# Reading an antibody interface with HmoA

The starting design is an antibody Fv that sits across helices and strands of HmoA, a heme-degrading monooxygenase from Pseudonocardiaceae. All structures and binding effects here are computed, not measured.

Target sequence: MDQNAGQDDGVTFINIFEIAREDVETFKVGWQQLAAIMAAAAGFRGAQLHEAVNDEARFQLVNIARWDSEQAWRDASTNPAMREAATRFGSDPSAPRPAQFPGLYRPTVAFTPES

Starting design: VH: QVQLVQSGAEVKKPGASVKVSCKASGYSFTLYYIHWVRQAPGQGLEWVGWIDPYMGKTFYAQKFRGRVTMTRDTSISTAYMELSRLRSDDTAVYYCARFDFMFGSENFDYWGRGTLVTVSS VL: QAVLTQPPSVSGAPGQRVTISCTGSSSKIGGGYFVHWYQQLPGTAPKLLIYGDKQRPSGVPDRFSGSKSGTSASLAITGLQAEDEADYYCQSSDPSSFAAVFGGGTQLTVL

A model of the two together, with the target as the first chain:
């Protein structure tokens, strides 16, 4: 029932940001605007931006997104509307430009709590 | 750590072809474009084109269309640039560079050390 | 065909401030296209120095700074040092095609 969902459970896009704490709130605003456009893309399953619980973490923001497939993510990322939205986000001279460490992953080994 | 390791120097005669390689390591090869940029002796940087390693899509500067072919082998994380019908003014150092396009940044954050191609009669 | 114009050379004495300009079109730089800067030491590959108009990668000293206003971007170097003697290039890209354009380069001489 809750067996291996790796292949059928799509892919996980994870992007890790090295961003100064004072830039986090501004970045979140821009991220939400871009994410709203990506939410219309075929094969999008959701995304959540995670904020470090304090200022000790080197990587203050982590995005975790779920997609139907690697191809769905790539189609969305190269889609003209997505490209135009990314350009508008990138055109704001006050917008932070953190170092990014993206990757695509498949679910593999899972462990759930005993009830 | 990100590295782009290029093939060694080449000496070619006019009319020949050259194929330069760029082996990437330290990142997800198919998530970033690879651009090729050349620099003739004593001159500035000149953009040649790019390849998206995912499906091999390419885009070339107008000056090089018809003479340049960019390819890749994802199994060894390597990009290639082949330039045909060489002339003496193709003598240059050819760089590969990783192109960061996320959030509209569009910059070259890592460069290979370059490959000198000398075209002489 | 976009053109980025840089002065061919600038010079300064140790400890002084120099600036290098990069001027483009009103539709590109003036329309919000990012400007990036590269330092090329003699005999080496270019190195990303400033990205996104003003951001410094890790390891770049804070005496290097970038700015942009109107159709022009500027790289400023304060506390000039002998090791700053290099060529400096600005770059921008077309966000739809990813085609890149470099400025002609500026040779910085430290007197």
């Amino acid at each position: 029932m809750d067996q291996n969902a790796g292949q059928d459970d799509g892919v996980t896009f994870i992007n890790i940001f090295e961003i100064a704490r004072e830039d986090v709130e501004t970045f979140k605003v821009g991220w939400q605007q871009l994410a709203a456009i990506m939410a219309a893309a075929a094969g999008f399953r959701g995304a959540q931006l995670h904020e470090a619980v304090n200022d000790e973490a080197r990587f203050q923001l982590v995005n975790i997104a779920r997609w139907d497939s690697e191809q769905a993510w790539r189609d969305a990322s190269t889609n003209p509307a997505m490209r135009e939205a990314a350009t508008r986000f990138g055109s704001d001279p006050s917008a932070p430009r953190p170092a990014q460490f993206p990757g695509l992953y498949r679910p593999t080994v899972a462990f759930t709590p005993e009830s | 750590q990100v590295q782009l390791v290029q093939s060694g120097a080449e000496v070619k005669k006019p009319g020949a072809s050259v194929k330069v390689s760029c082996k990437a390591s330290g990142y997800s090869f198919t998530l970033y474009y690879i651009h090729w940029v050349r620099q003739a002796p004593g001159q500035g940087l000149e953009w040649v084109g790019w390849i998206d390693p995912y499906m091999g899509k390419t885009f070339y500067a107008q000056k090089f269309r018809g003479r340049v072919t960019m390819t890749r082998d994802t199994s060894i994380s390597t990009a290639y640039m082949e330039l045909s019908r060489l002339r003496s003014d193709d003598t240059a150092v050819y760089y590969c560079a990783r192109f960061d396009f996320m959030f509209g940044s569009e910059n070259f954050d890592y460069w290979g050390r370059g490959t000198l191609v000398t075209v002489s009669s | 065909q976009a053109v980025l114009t840089q002065p061919p050379s600038v010079s300064g004495a140790p400890g002084q401030r120099v600036t290098i300009s990069c001027t483009g079109s009103s539709s590109k730089i003036g329309g919000g296209y990012f400007v990036h800067w590269y330092q090329q030491l003699p005999g080496t590959a270019p190195k990303l120095l400033i990205y996104g108009d003003k951001q410094r990668p890790s390891g770049v000293p804070d005496r290097f700074s970038g700015s942009k206003s109107g159709t022009s971007a500027s790289l400023a170097i304060t506390g000039l040092q002998a090791e700053d003697e290099a060529d400096y290039y600005c770059q921008s890209s077309d966000p739809s095609s990813f085609a890149a354009v470099f400025g002609g380069g500026t040779q910085l001489t430290v007197l």

Residues are numbered sequentially along each chain. Heavy Leu31 and Met102 lie against the target strand around Pro102, while heavy Phe103 reaches target Phe17, Phe27 and Leu34. Heavy Tyr54 rests on the target helix bearing Arg74, and heavy Glu106 forms a salt bridge with target Arg83. The light chain meets the target around Arg83, Gly90 and Arg97.

Each trial starts from the best design so far, called the baseline, and is compared with it.

## Light p.Gln55Arg

Q: Could light p.Gln55Arg cost the binder some of its grip?

A: No, the predicted grip stays about as before, and the baseline stands. In CDR-L2, glutamine lies against target Arg97. Arginine keeps that contact, touches target Pro96 and hydrogen-bonds to the target Ala95 backbone. Light Pro95 loses its backbone bond to target Arg83, perhaps offsetting these gains.

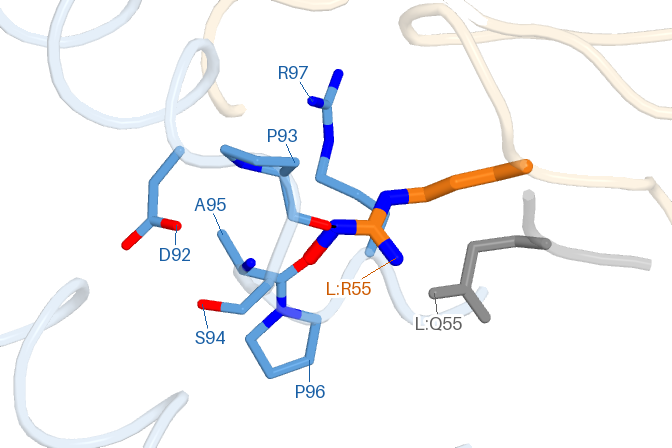
Light p.Gln55Arg near target Ala95, Pro96 and Arg97, with the old side chain gray, the new one orange and target residues blue. In every panel, a dashed line is a polar contact in that particular model; a bond that most other predictions lack is treated as absent in the text.

## Heavy p.Tyr54Asn

Q: How does heavy p.Tyr54Asn alter the interaction?

A: The modelled interaction is greatly enhanced, making this the baseline. In CDR-H2, tyrosine covers target Glu70, Gln71 and Arg74 and hydrogen-bonds to Gln71, whereas asparagine touches only Arg74. Heavy Phe101 now reaches target Trp73, and heavy Phe103 trades target Gln100 for Arg83 and Ala86. Removing the ring may let CDR-H3 settle better.

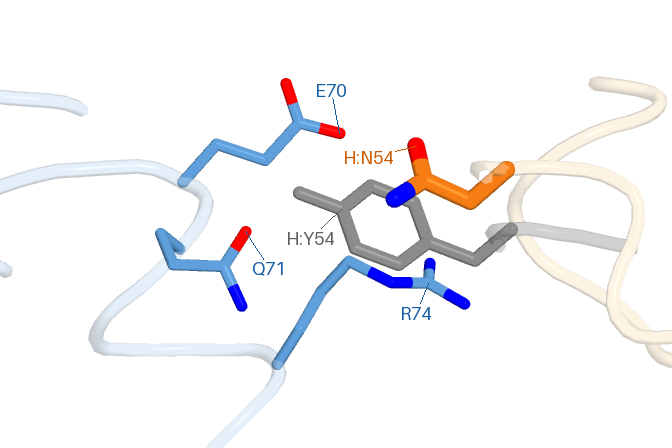
Heavy p.Tyr54Asn beside target Glu70, Gln71 and Arg74.

## Heavy p.Asp52Trp

Q: Does heavy p.Asp52Trp reduce binding?

A: Yes, predicted binding falls sharply, so aspartate stays. This CDR-H2 residue forms a salt bridge with target Arg74. The variant cannot be placed reliably, plausibly because a bulky, neutral ring replaces the arginine's charge partner.

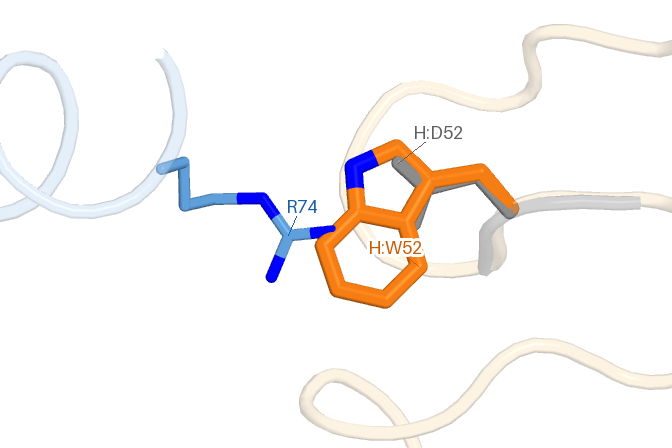
Heavy p.Asp52Trp, laid onto the baseline pose, near target Arg74.

## Heavy p.Met102Glu and light p.Pro95Asn

Q: Could heavy p.Met102Glu with light p.Pro95Asn loosen the grip?

A: Yes, the computed grip loosens, and neither change is kept. In CDR-H3, methionine touches target Phe13, Trp73 and Pro102, but glutamate retains only Pro102. In CDR-L3, asparagine keeps proline's backbone bond to target Arg83 and hydrogen-bonds to Thr87 instead of resting against it. Charge in a hydrophobic patch is a likely cost, though neither change is tested alone.

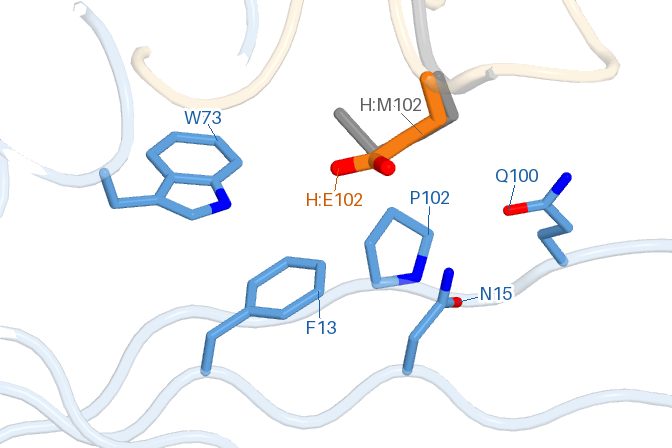
Heavy p.Met102Glu among target Phe13, Trp73 and Pro102.

## Heavy p.Asn54Leu and light p.Phe34Asn

Q: What do heavy p.Asn54Leu and light p.Phe34Asn do to the interaction?

A: They enhance the predicted interaction, and both enter the baseline. Leucine extends the contact from target Arg74 to Glu70 and Trp73. In CDR-L1, phenylalanine leans on target Gly90 and Arg97, while asparagine only grazes Gly90 and Ser91. The binder shifts, and heavy Ser28 gains a hydrogen bond to the target Pro102 backbone. The credit cannot be divided between the changes.

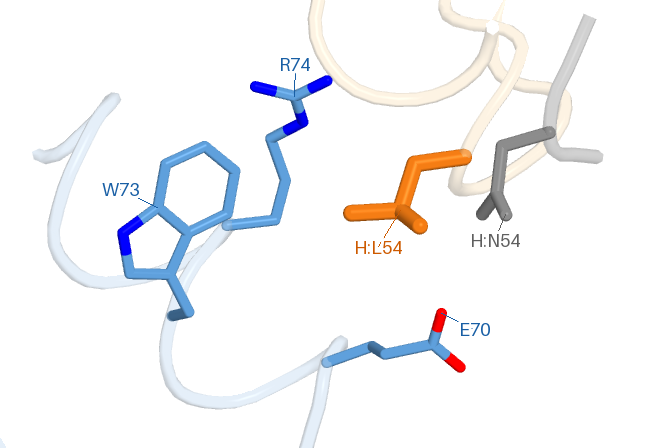
Heavy p.Asn54Leu beside target Glu70, Trp73 and Arg74.

## Heavy p.Met102Phe

Q: Does heavy p.Met102Phe reduce binding?

A: No, predicted binding increases, and phenylalanine joins the baseline. Methionine here touches target Gln100 and Pro102; the ring keeps both and adds Trp73, probably filling this largely nonpolar patch better. Heavy Glu106 also gains a hydrogen bond to target Thr87.

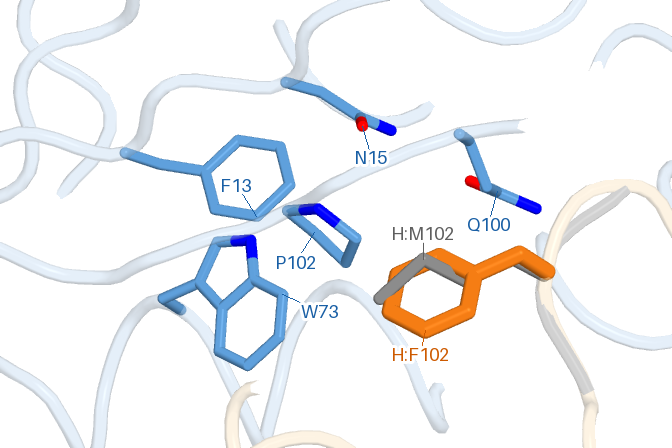
Heavy p.Met102Phe among target Trp73, Gln100 and Pro102.

## Heavy p.Gly104Pro and light p.Asn34Ile

Q: Could heavy p.Gly104Pro with light p.Asn34Ile cost some grip?

A: Yes, the modelled grip loosens greatly, and both are discarded. Glycine in CDR-H3 bonds backbone to backbone with target Ala86. Proline instead meets target Trp73 in a different pose, and isoleucine loses asparagine's contact with target Ser91. Proline is rigid and lacks a backbone NH, so it may distort the loop, but its effect is not isolated.

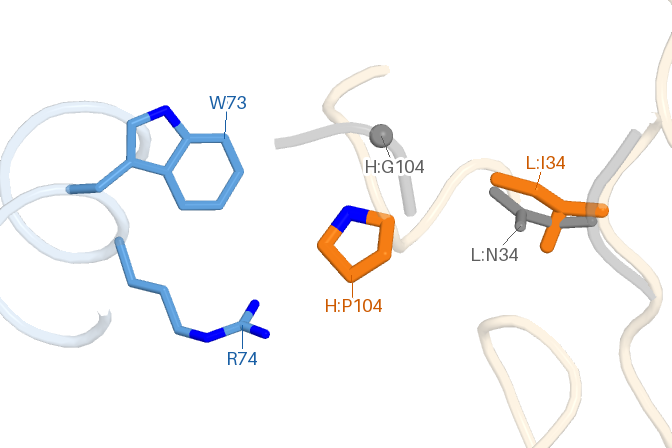
Heavy p.Gly104Pro and light p.Asn34Ile, with the old binder laid onto the new pose and target Trp73 and Arg74 drawn.

## Heavy p.Leu54Phe and light p.Pro95Trp

Q: How do heavy p.Leu54Phe and light p.Pro95Trp alter the interaction?

A: The computed interaction is greatly diminished, so the baseline stands. Leucine fits against target Glu70, Trp73, Arg74 and Leu104, and proline against Thr87. With both enlarged, no dependable pose emerges. Either ring, or both, might crowd the interface.

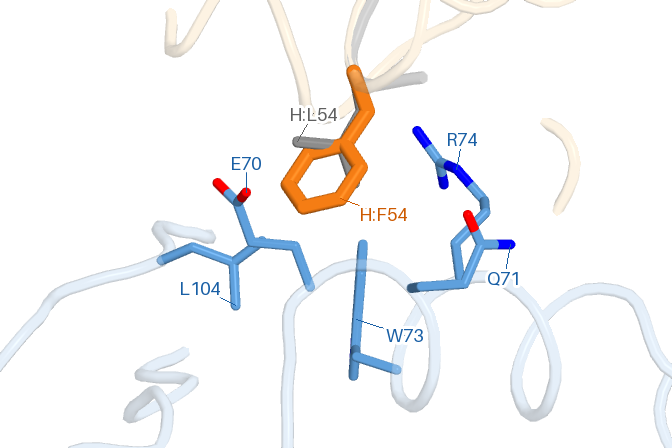
Heavy p.Leu54Phe, laid onto the baseline pose, near target Glu70, Trp73, Arg74 and Leu104.

## Heavy p.Ser105Trp

Q: Does heavy p.Ser105Trp reduce binding?

A: Yes, predicted binding drops steeply, and serine stays. This CDR-H3 residue only brushes target Arg97, yet tryptophan leaves the binder's placement uncertain. A position that makes little contact may still have little room.

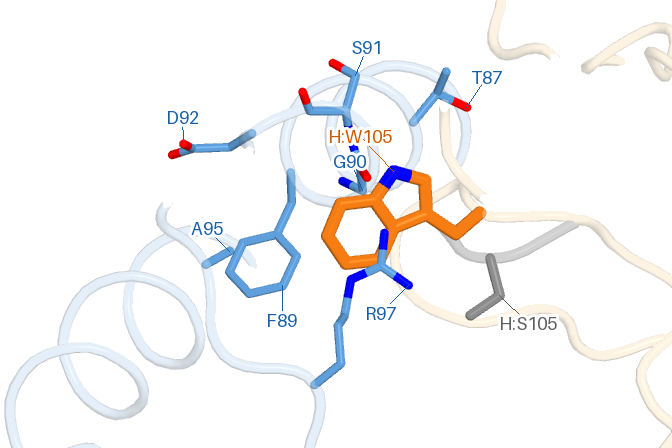
Heavy p.Ser105Trp, laid onto the baseline pose, near target Gly90, Ser91 and Arg97.

## Heavy p.Gly104Leu

Q: Could heavy p.Gly104Leu weaken the binder's grip?

A: No, the expected grip is much the same, and glycine remains. Leucine exchanges the backbone bond with target Ala86 for contact with Phe89, Gly90 and Arg97. Heavy Phe102 gains target Phe13, but heavy Ser28 and Tyr32 lose target Pro102. Gains and losses appear to cancel.

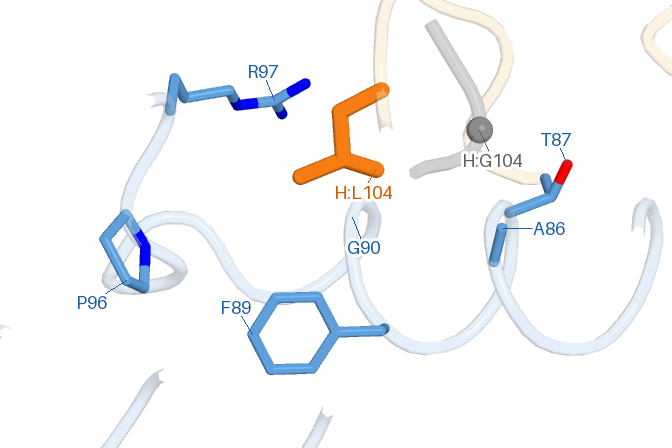
Heavy p.Gly104Leu among target Ala86, Phe89, Gly90 and Arg97.

## Heavy p.Leu54Lys

Q: What does heavy p.Leu54Lys do to the interaction?

A: It greatly diminishes the predicted interaction, so leucine stays. Lysine forms a salt bridge with target Glu70 and still touches Arg74, but gives up Trp73 and Leu104. The bridge may not repay the lost hydrophobic contact and the positive charge placed beside target Arg74.

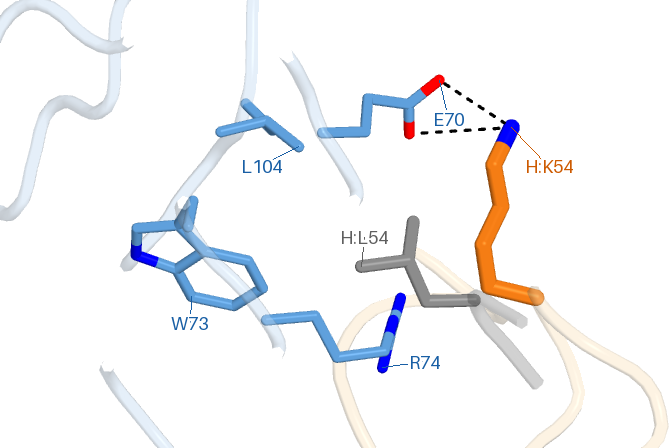
Heavy p.Leu54Lys beside target Glu70, Trp73, Arg74 and Leu104.

## Light p.Asn34Tyr

Q: Does light p.Asn34Tyr reduce binding?

A: Yes, modelled binding declines, and asparagine is retained. Asparagine rests on target Ser91, whereas tyrosine lies against Gly90 and Ser91 and hydrogen-bonds to their backbones and to Arg97. Heavy Glu106 loses its bond to target Thr87, but the contacts do not clearly explain the decline.

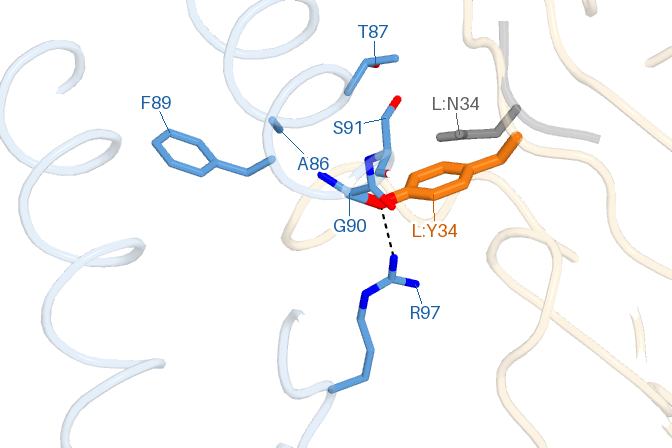
Light p.Asn34Tyr near target Gly90, Ser91 and Arg97.

## Heavy p.Tyr32Gly

Q: Could heavy p.Tyr32Gly cost the binder some grip?

A: Yes, the predicted grip becomes far looser, so tyrosine stays. Its ring in CDR-H1 sits against target Pro102, while glycine makes no lasting contact. Heavy Ser28 also loses its bond to that proline, and heavy Phe102 loses target Gln100, suggesting that the ring supports its neighbours.

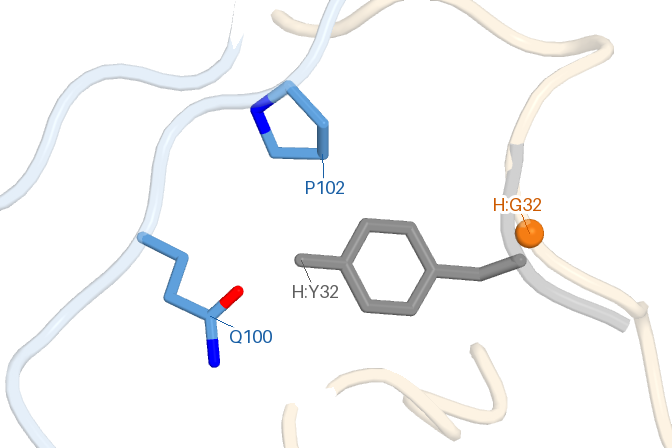
Heavy p.Tyr32Gly beside target Gln100 and Pro102.

## Light p.Gly52Ala

Q: How does light p.Gly52Ala alter the interaction?

A: The computed interaction is essentially unaltered, and the baseline stands. Either residue at this CDR-L2 position just skims target Gly90 and Arg97, so the methyl group seems to add little. Light Asn34 loses target Ser91 without evident cost.

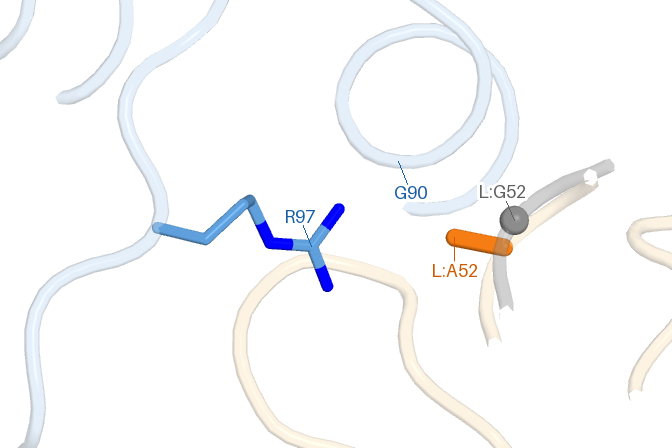
Light p.Gly52Ala near target Gly90 and Arg97.

## What the target wants from a binder

The best design carries heavy p.Tyr54Leu, heavy p.Met102Phe and light p.Phe34Asn. Its interface is confidently modelled, and it is predicted to bind far better than the start.

Final design: VH: QVQLVQSGAEVKKPGASVKVSCKASGYSFTLYYIHWVRQAPGQGLEWVGWIDPLMGKTFYAQKFRGRVTMTRDTSISTAYMELSRLRSDDTAVYYCARFDFFFGSENFDYWGRGTLVTVSS VL: QAVLTQPPSVSGAPGQRVTISCTGSSSKIGGGYNVHWYQQLPGTAPKLLIYGDKQRPSGVPDRFSGSKSGTSASLAITGLQAEDEADYYCQSSDPSSFAAVFGGGTQLTVL

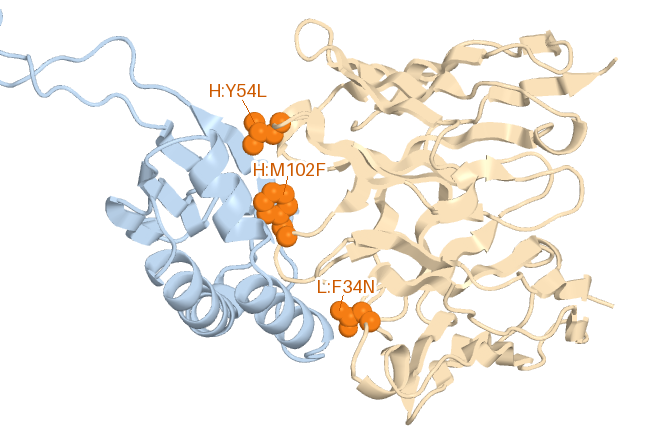
The whole final complex, with the target pale blue, the binder pale orange and side chains that differ from the start as orange spheres.

The predictions favor an interface carried mainly by the heavy chain, with aromatic rings at heavy Tyr32 and Phe102 against target Pro102 and an acidic heavy Asp52 facing target Arg74. At heavy position 54 they prefer a moderately sized, uncharged side chain such as leucine or asparagine, and at light position 34 asparagine over tyrosine. Heavy Phe103 sits in a hydrophobic target pocket and heavy Glu106 pairs with target Arg83, though neither is varied here.

The predictions disfavor tyrosine or lysine at heavy position 54, tryptophan at heavy positions 52 and 105, and glycine at heavy position 32. Heavy Glu102, Pro104 and Phe54 and light Asn95, Trp95 and Ile34 are suspect, but appear only in paired changes. An extra hydrogen bond or salt bridge does not by itself improve predicted binding, so weigh each against what the rest of the interface gives up.